# Mutations in a minibinder against a Pvc16 family protein

The starting design is a 65-residue helical minibinder that rests its second and third helices against a Pvc16 family protein from Psychroserpens.

Target sequence: MVDKALDFISKALDTRLKNTFHSDEQHIAIGHVGSNRNETPLILSLLSIEEENVTHNVTFKRDSYNTRPTTLDDHVNLYVVLVVNKTLDYNSGLSLLSSARSCVINRPIYNHQTNSNFPENLSRLTLEVYNLSLDTQSRVWQSLGVSYLPSIVIKIRVISNTEPLITNPKSDTTQSKE

Starting design: SAYERIKRELEEAMERGDFEALRAIERRLDQQAYENQERGGSVASNREILDLYDIQLRYLKRAAQ

Structure prediction before any mutation:
């Protein structure tokens, strides 16, 4: 789930950067900040995972009680940093970052309707530029163990479909490969 | 406005504890997001839709308690 969400978002932003800068080169790679493995101008790196699961009581098989159905919605917030890495110069890194930020603001919602290649197990991804206090920013960069680089933090809200809590005694007799 | 109307619908669904209404509103927001981003039509802006998603989630969690 986390890996598929990050992969999809990285590619979606990268496609917008390719179009904006008229370049087929990869601009964004997923990886550790400061790693020598990546030569792309930008690095997307995971900072934290925050679970916001929703469960509610459900009435099924017990309709005579005041119990509501329980549906497990797997809501996860990913906090990621998009960081300037290997660029021609400082200003070109800022231009790429600014363009990526604009993409987040202008196309913040992804689902199966918006993208035919949207991950099968996910129902929605939303992006939001997440502002850090100066204190929090300092702690983030301290934990990363490298000097500050121009960056933005993005909150990615991941909503996935889990199996319904309504038990169907035999729902596995109908299998569709398509 | 469509934003204020949908926000009021969310509030009413939350006060009733109506999970299905909250989920139905979520599906309407998904469709509106598609129309905004792909077709240029707009009843609520993308910023408004994101705000309504956050409100819907808060209300969904309160109704589950």
């Amino acid at each position: 789930m986390v890996d598929k969400a990050l992969d999809f978002i990285s590619k979606a932003l990268d496609t917008r950067l390719k179009n904006t800068f008229h370049s087929d080169e990869q601009h964004i790679a997923i990886g550790h900040v400061g790693s020598n493995r990546n030569e792309t101008p930008l690095i997307l790196s995971l900072l934290s995972i925050e679970e916001e699961n929703v469960t509610h009581n459900v009435t099924f098989k017990r309709d005579s009680y005041n119990t509501r159905p329980t549906t497990l919605d797997d809501h996860v917030n990913l906090y990621v940093v998009l960081v300037v890495n290997k660029t021609l110069d400082y200003n070109s890194g800022l231009s790429l970052l600014s363009s990526a930020r604009s993409c987040v603001i202008n196309r913040p919602i992804y689902n199966h309707q918006t993208n035919s290649n949207f991950p099968e197990n996910l129902s929605r991804l939303t992006l939001e530029v997440y502002n850090l206090s100066l204190d929090t920013q300092s702690r983030v960069w301290q934990s990363l163990g490298v000097s500050y680089l121009p960056s933005i933090v993005i909150k990615i809200r991941v909503i996935s479909n889990t199996e319904p809590l309504i038990t169907n005694p035999k729902s596995d007799t109908t299998q569709s490969k398509e | 406005s469509a934003y204020e109307r949908i926000k009021r619908e969310l509030e009413e669904a939350m006060e009733r504890g109506d999970f299905e209404a909250l989920r139905a509103i979520e599906r309407r927001l998904d469709q509106q997001a598609y129309e905004n981003q792909e077709r240029g039509g707009s009843v609520a802006s993308n910023r408004e839709i994101l705000d309504l998603y956050d409100i819907q989630l808060r209300y969904l969690k309160r109704a589950a308690q």

Binder A33, I49, L50 and Y53 gather around target I109, in a loop. Binder E26 and D30 form salt bridges with target R124, while the end of helix 3 lies on target V54. All structures are predicted, and each outcome reflects a model's score for the interface rather than a measurement.

## D30→Q + L57→H

Binder D30 pairs with target R124, and binder L57 packs against target V54 and H75. The variant is far inferior by the score and is dropped. The model cannot place it reliably; losing either the charge pair or the hydrophobic contact could be responsible.

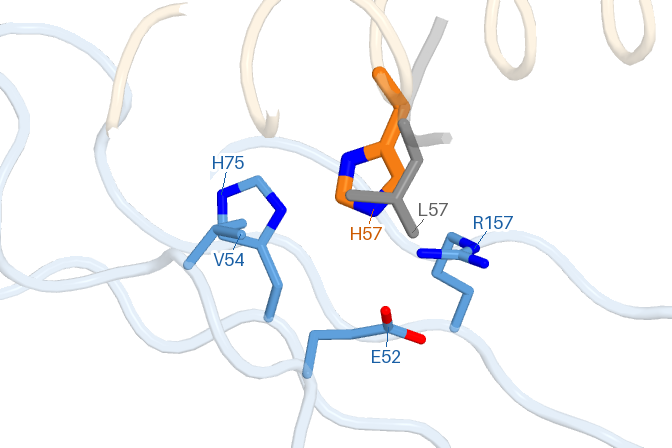
L57→H near target E52, V54, H75 and R157, with the old side chain gray, the new one orange and target residues blue. Dashes in these pictures mark polar contacts in a single prediction; the text counts only contacts that most of the models share.

## L57→Y

The same leucine, on target V54 and H75, now changes alone. By the score, tyrosine is superior and gives a new running best. It keeps the H75 contact and both touches and hydrogen-bonds to target N53, while binder L60 moves from target V54 to L72. A ring with a polar tip probably suits this partly polar surface.

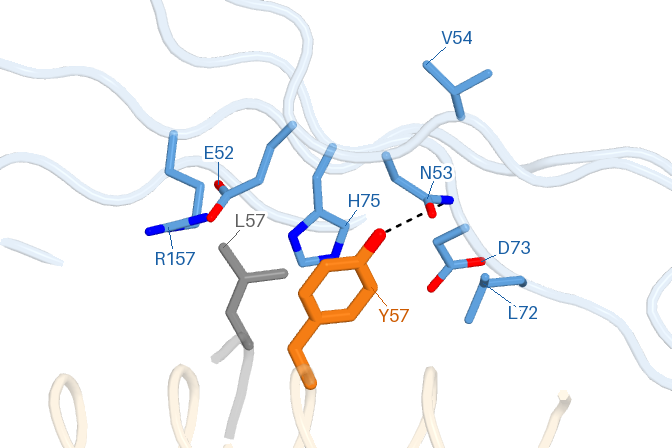
L57→Y among target E52, N53, V54, L72, D73, H75 and R157.

## Y53→F + L60→F

Binder Y53 lies against target I109 and R124, and binder L60 against target L72. The pair proves inferior and is set aside. The binder shifts: F53 retains only R124, F60 grazes target T55, and binder Y57 leaves target N53. Lost packing may outweigh new hydrogen bonds from binder D30 to target N111.

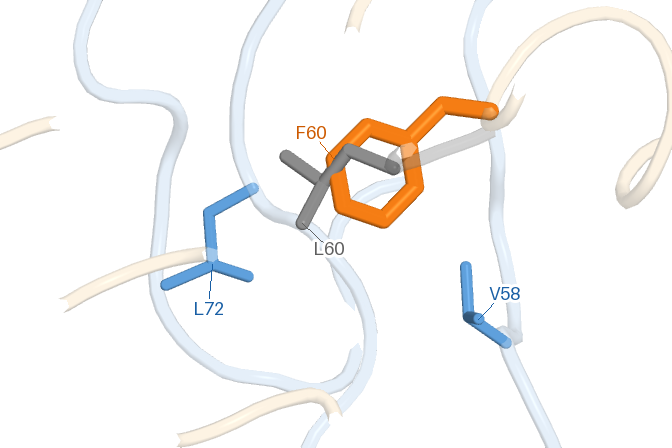
L60→F beside target V58 and L72.

## M14→E + Y34→G

Binder M14, in helix 1, has no lasting target contact, whereas Y34 rests on target Q113 and T114. This variant scores as superior and becomes the running best. E14 stays off the interface, and G34 only brushes the tyrosine's partners. Binder Q37 trades target I109 for T114, and binder D30 hydrogen-bonds to the backbone at target N111, although binder E38 loses its bridge to target R107. Removing the ring may let helix 2 settle against the loop, but neither mutation is tested alone.

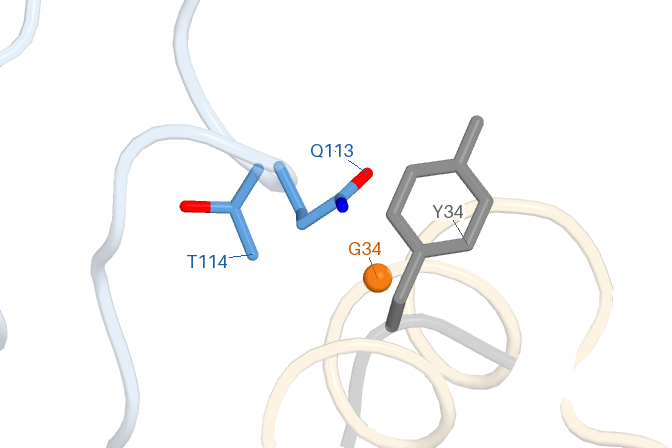
Y34→G facing target Q113 and T114.

## K61→I + A64→I

Near the binder's C-terminus, K61 skims target L72 and A64 packs against it. The score is essentially unchanged, and the running best stands. I61 reaches target V54 and I64 reaches target V58, so the added hydrophobic bulk seems merely to exchange one contact for another.

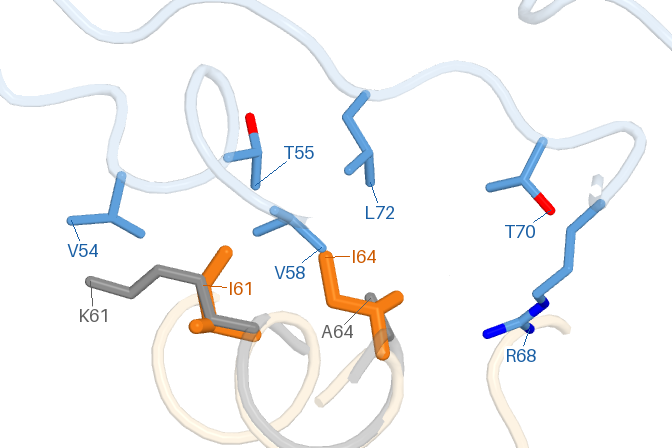
K61→I + A64→I near target V54, T55, V58, R68, T70 and L72.

## E26→K + A33→V + Y57→N

Binder E26 bridges to target R124 while lying near the like-charged target D73. Binder A33 touches target I109, and binder Y57 covers target H75. The combination is greatly inferior and is discarded. No dependable pose emerges. Lysine could repel R124, valine could crowd I109, and asparagine lacks the ring, but these effects cannot be separated.

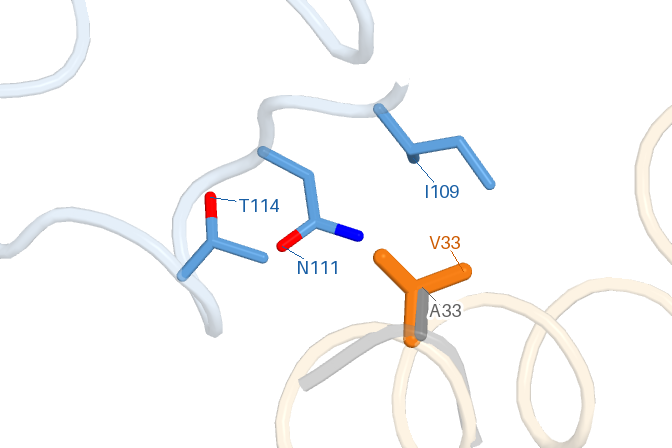
A33→V overlaid on the earlier pose, near target I109, N111 and T114.

## E26→A

Binder E26, between target R124 and D73, is here replaced on its own. The result is comparable by the score and is not adopted. A26 hardly reaches R124, and the binder shifts, moving its F19 from target T70 to V54 and H56. The salt bridge appears dispensable, perhaps because removing it also relieves repulsion from D73.

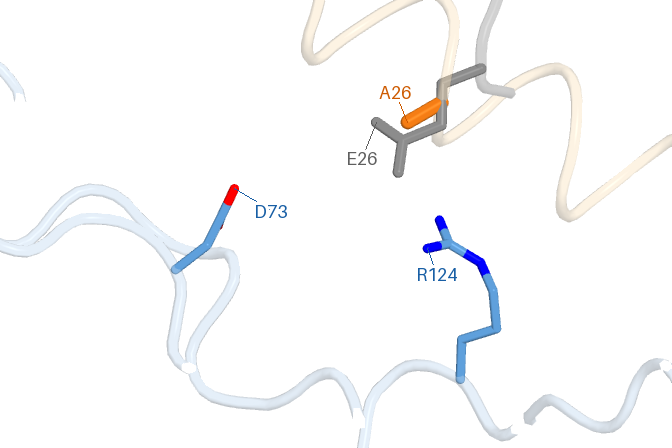
E26→A beside target D73 and R124.

## N46→T + L50→Y

Binder N46 touches target P108, and binder L50 nestles among target P108, I109 and T126. The score ranks this variant far inferior, leaving the running best in place. T46 keeps its contact, but Y50 loses P108, and binder Q37 loses its hydrogen bond to target R107. Tyrosine may fit this niche poorly, though threonine could share responsibility.

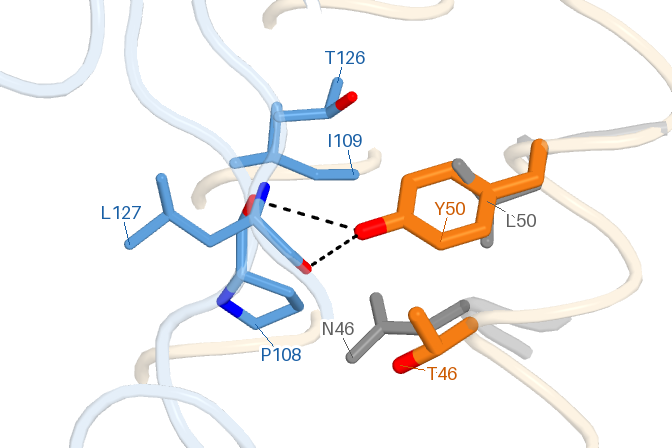
N46→T + L50→Y near target P108, I109, T126 and L127, with the old binder overlaid on the new pose.

## D30→I + L50→H + Y57→A

Binder D30 engages target N111 and R124, binder L50 contacts target P108, I109 and T126, and binder Y57 lies on target H75. Markedly inferior by the score, the variant is not kept. Its position on the target is uncertain, plausibly because a salt bridge, an aliphatic contact and an aromatic contact are disturbed together.

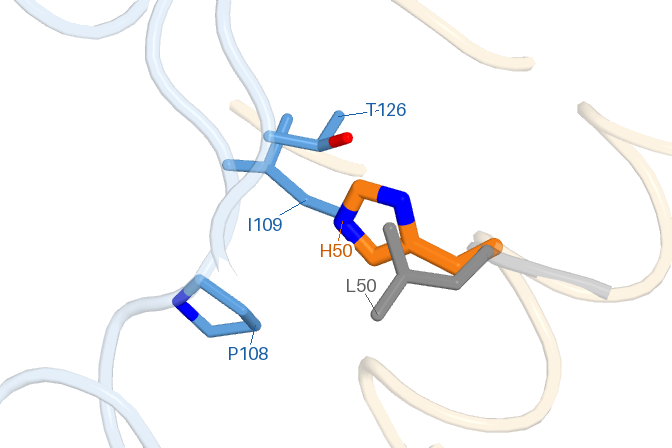
L50→H overlaid on the earlier pose, near target P108, I109 and T126.

## R23→M + D54→S

Binder R23 hydrogen-bonds to the backbone of target T71, and binder D54 pairs with target R157. The outcome is inferior, so neither mutation advances. Both replacements lack steady contacts, and the pose shifts, separating binder F19 from target T70 and binder A64 from target L72. The charged residues may have helped position the helices.

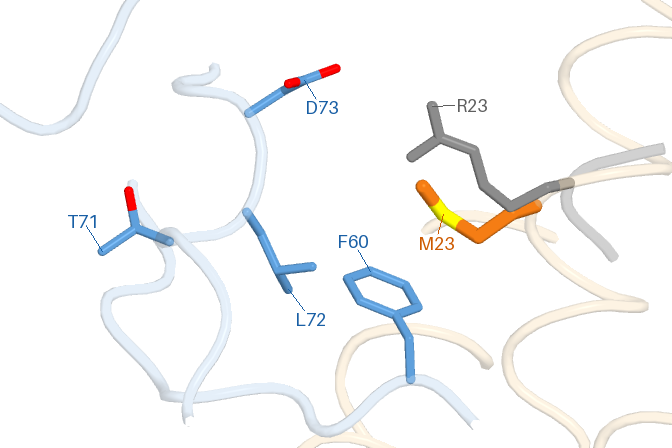
R23→M near target F60, T71, L72 and D73.

## F19→L + Y57→D

Binder F19 leans on target T70, and binder Y57 on target H75. This pair scores as inferior and is left behind. L19 makes no persistent contact, and binder Q37 loses its hydrogen bond to target R107. D57 still touches H75 and hydrogen-bonds to it, which apparently does not make up for removing two rings.

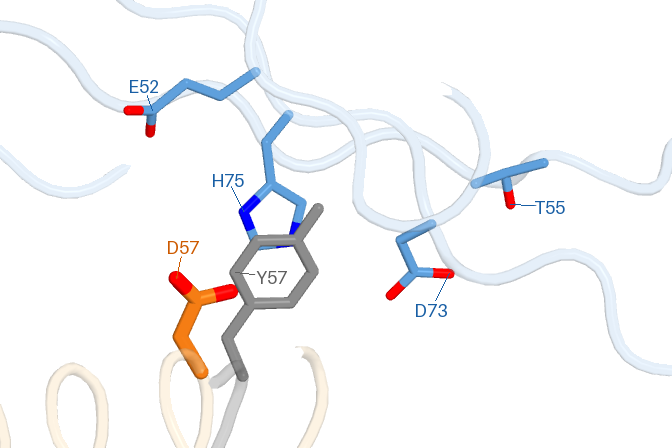
Y57→D among target E52, T55, D73 and H75.

## E15→R + A63→L

Neither binder E15 nor A63 touches the target consistently. The variant is superior by the score and takes over as the running best. The new residues also stay clear, while binder R23 loses target T71 and binder L60 and A64 lose target L72. The contacts do not explain the gain.

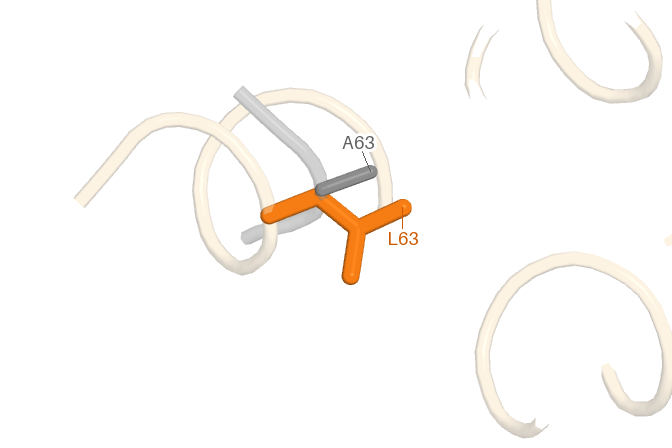
A63→L, with the old binder overlaid on the new pose and no target residue close enough to draw.

## R62→E

Binder R62, in helix 3, has no stable target partner. Reversing its charge gives an inferior score, and arginine stays. E62 has no partner either, and binder R23 and L60 regain target T71 and L72, so the contacts leave the decline unexplained.

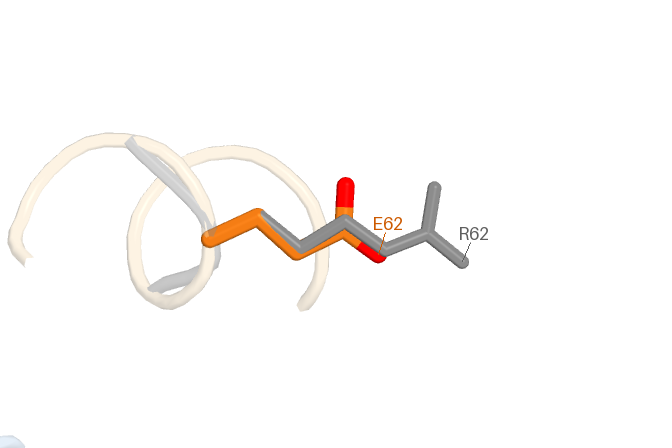
R62→E, with the old binder overlaid on the new pose and no target residue within view.

## E20→A + Q32→M + N46→D

Binder E20 and Q32 lack regular target contacts, while N46 sits on target P108 and I109. The score finds this combination superior, making it the running best. D46 keeps both contacts, and A20 and M32 remain off the interface. Binder K61 gains target V54 as binder V43 leaves target N106. Aspartate may stabilize the start of helix 3, and alanine and methionine generally favor helices, but no single mutation can be credited.

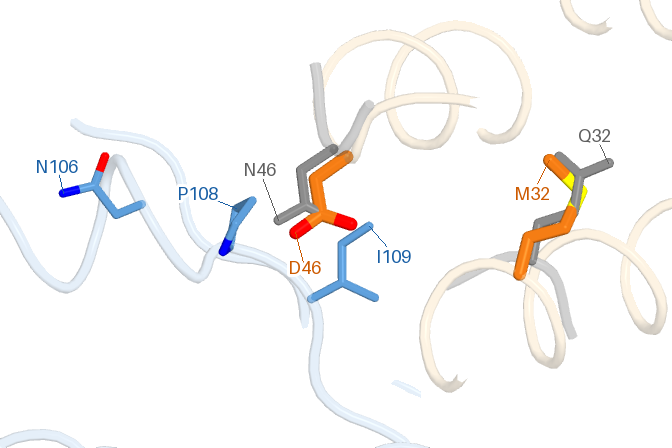
Q32→M + N46→D, shown with target N106, P108 and I109.

## S42→T

Binder S42 lies in the loop before helix 3, without sustained target contact. Threonine is inferior by the score and is not retained. It likewise has no steady partner, so the contacts offer no reason; its branched side chain might alter the loop.

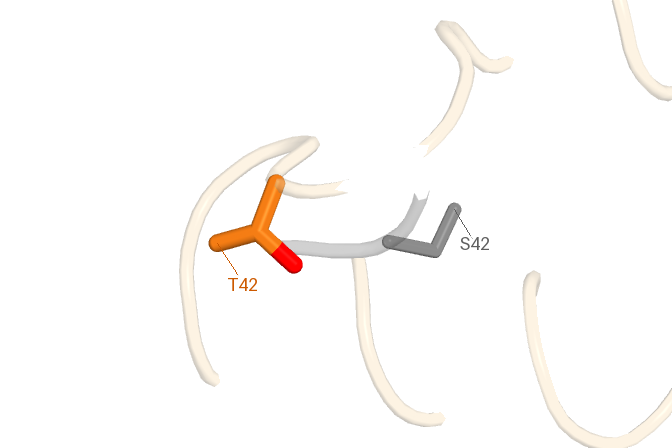
S42→T, with no target residue near enough to appear.

## The final design and the target's preferences

The overall best carries M14→E + E15→R + E20→A + Q32→M + Y34→G + N46→D + L57→Y + A63→L. It is far superior to the start by the score, with a confidently predicted interface.

Final design: SAYERIKRELEEAERRGDFAALRAIERRLDQMAGENQERGGSVASDREILDLYDIQYRYLKRLAQ

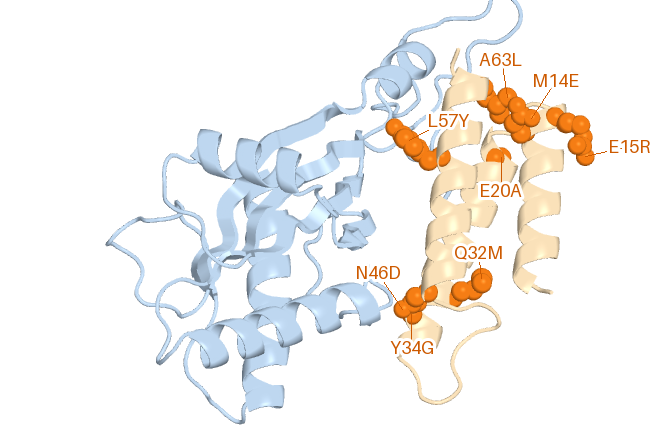
The final complex, with the target pale blue, the binder pale orange and side chains that differ from the start as orange spheres.

The predictions favor a close fit around target P108 and I109, supplied by binder A33, D46, I49, L50 and Y53, with a small residue at binder position 34. They also favor tyrosine at binder position 57 against target H75, the only gain traced to a single mutation. Binder L60 and K61 extend the packing to target L72 and V54.

The favored polar contacts are binder D30 with target R124 and N111, binder Q37 with target R107, and binder R23 with target D73. Binder E26 is replaceable by alanine.

The predictions discourage rings at binder position 50, small residues at 57, replacing D30, and removing the charges of R23 and D54 together, although all this evidence comes from combined mutations. Extra hydrophobic bulk at binder positions 61 and 64 brings no predicted benefit. Away from the interface, the predictions prefer serine to threonine at binder position 42 and arginine to glutamate at 62.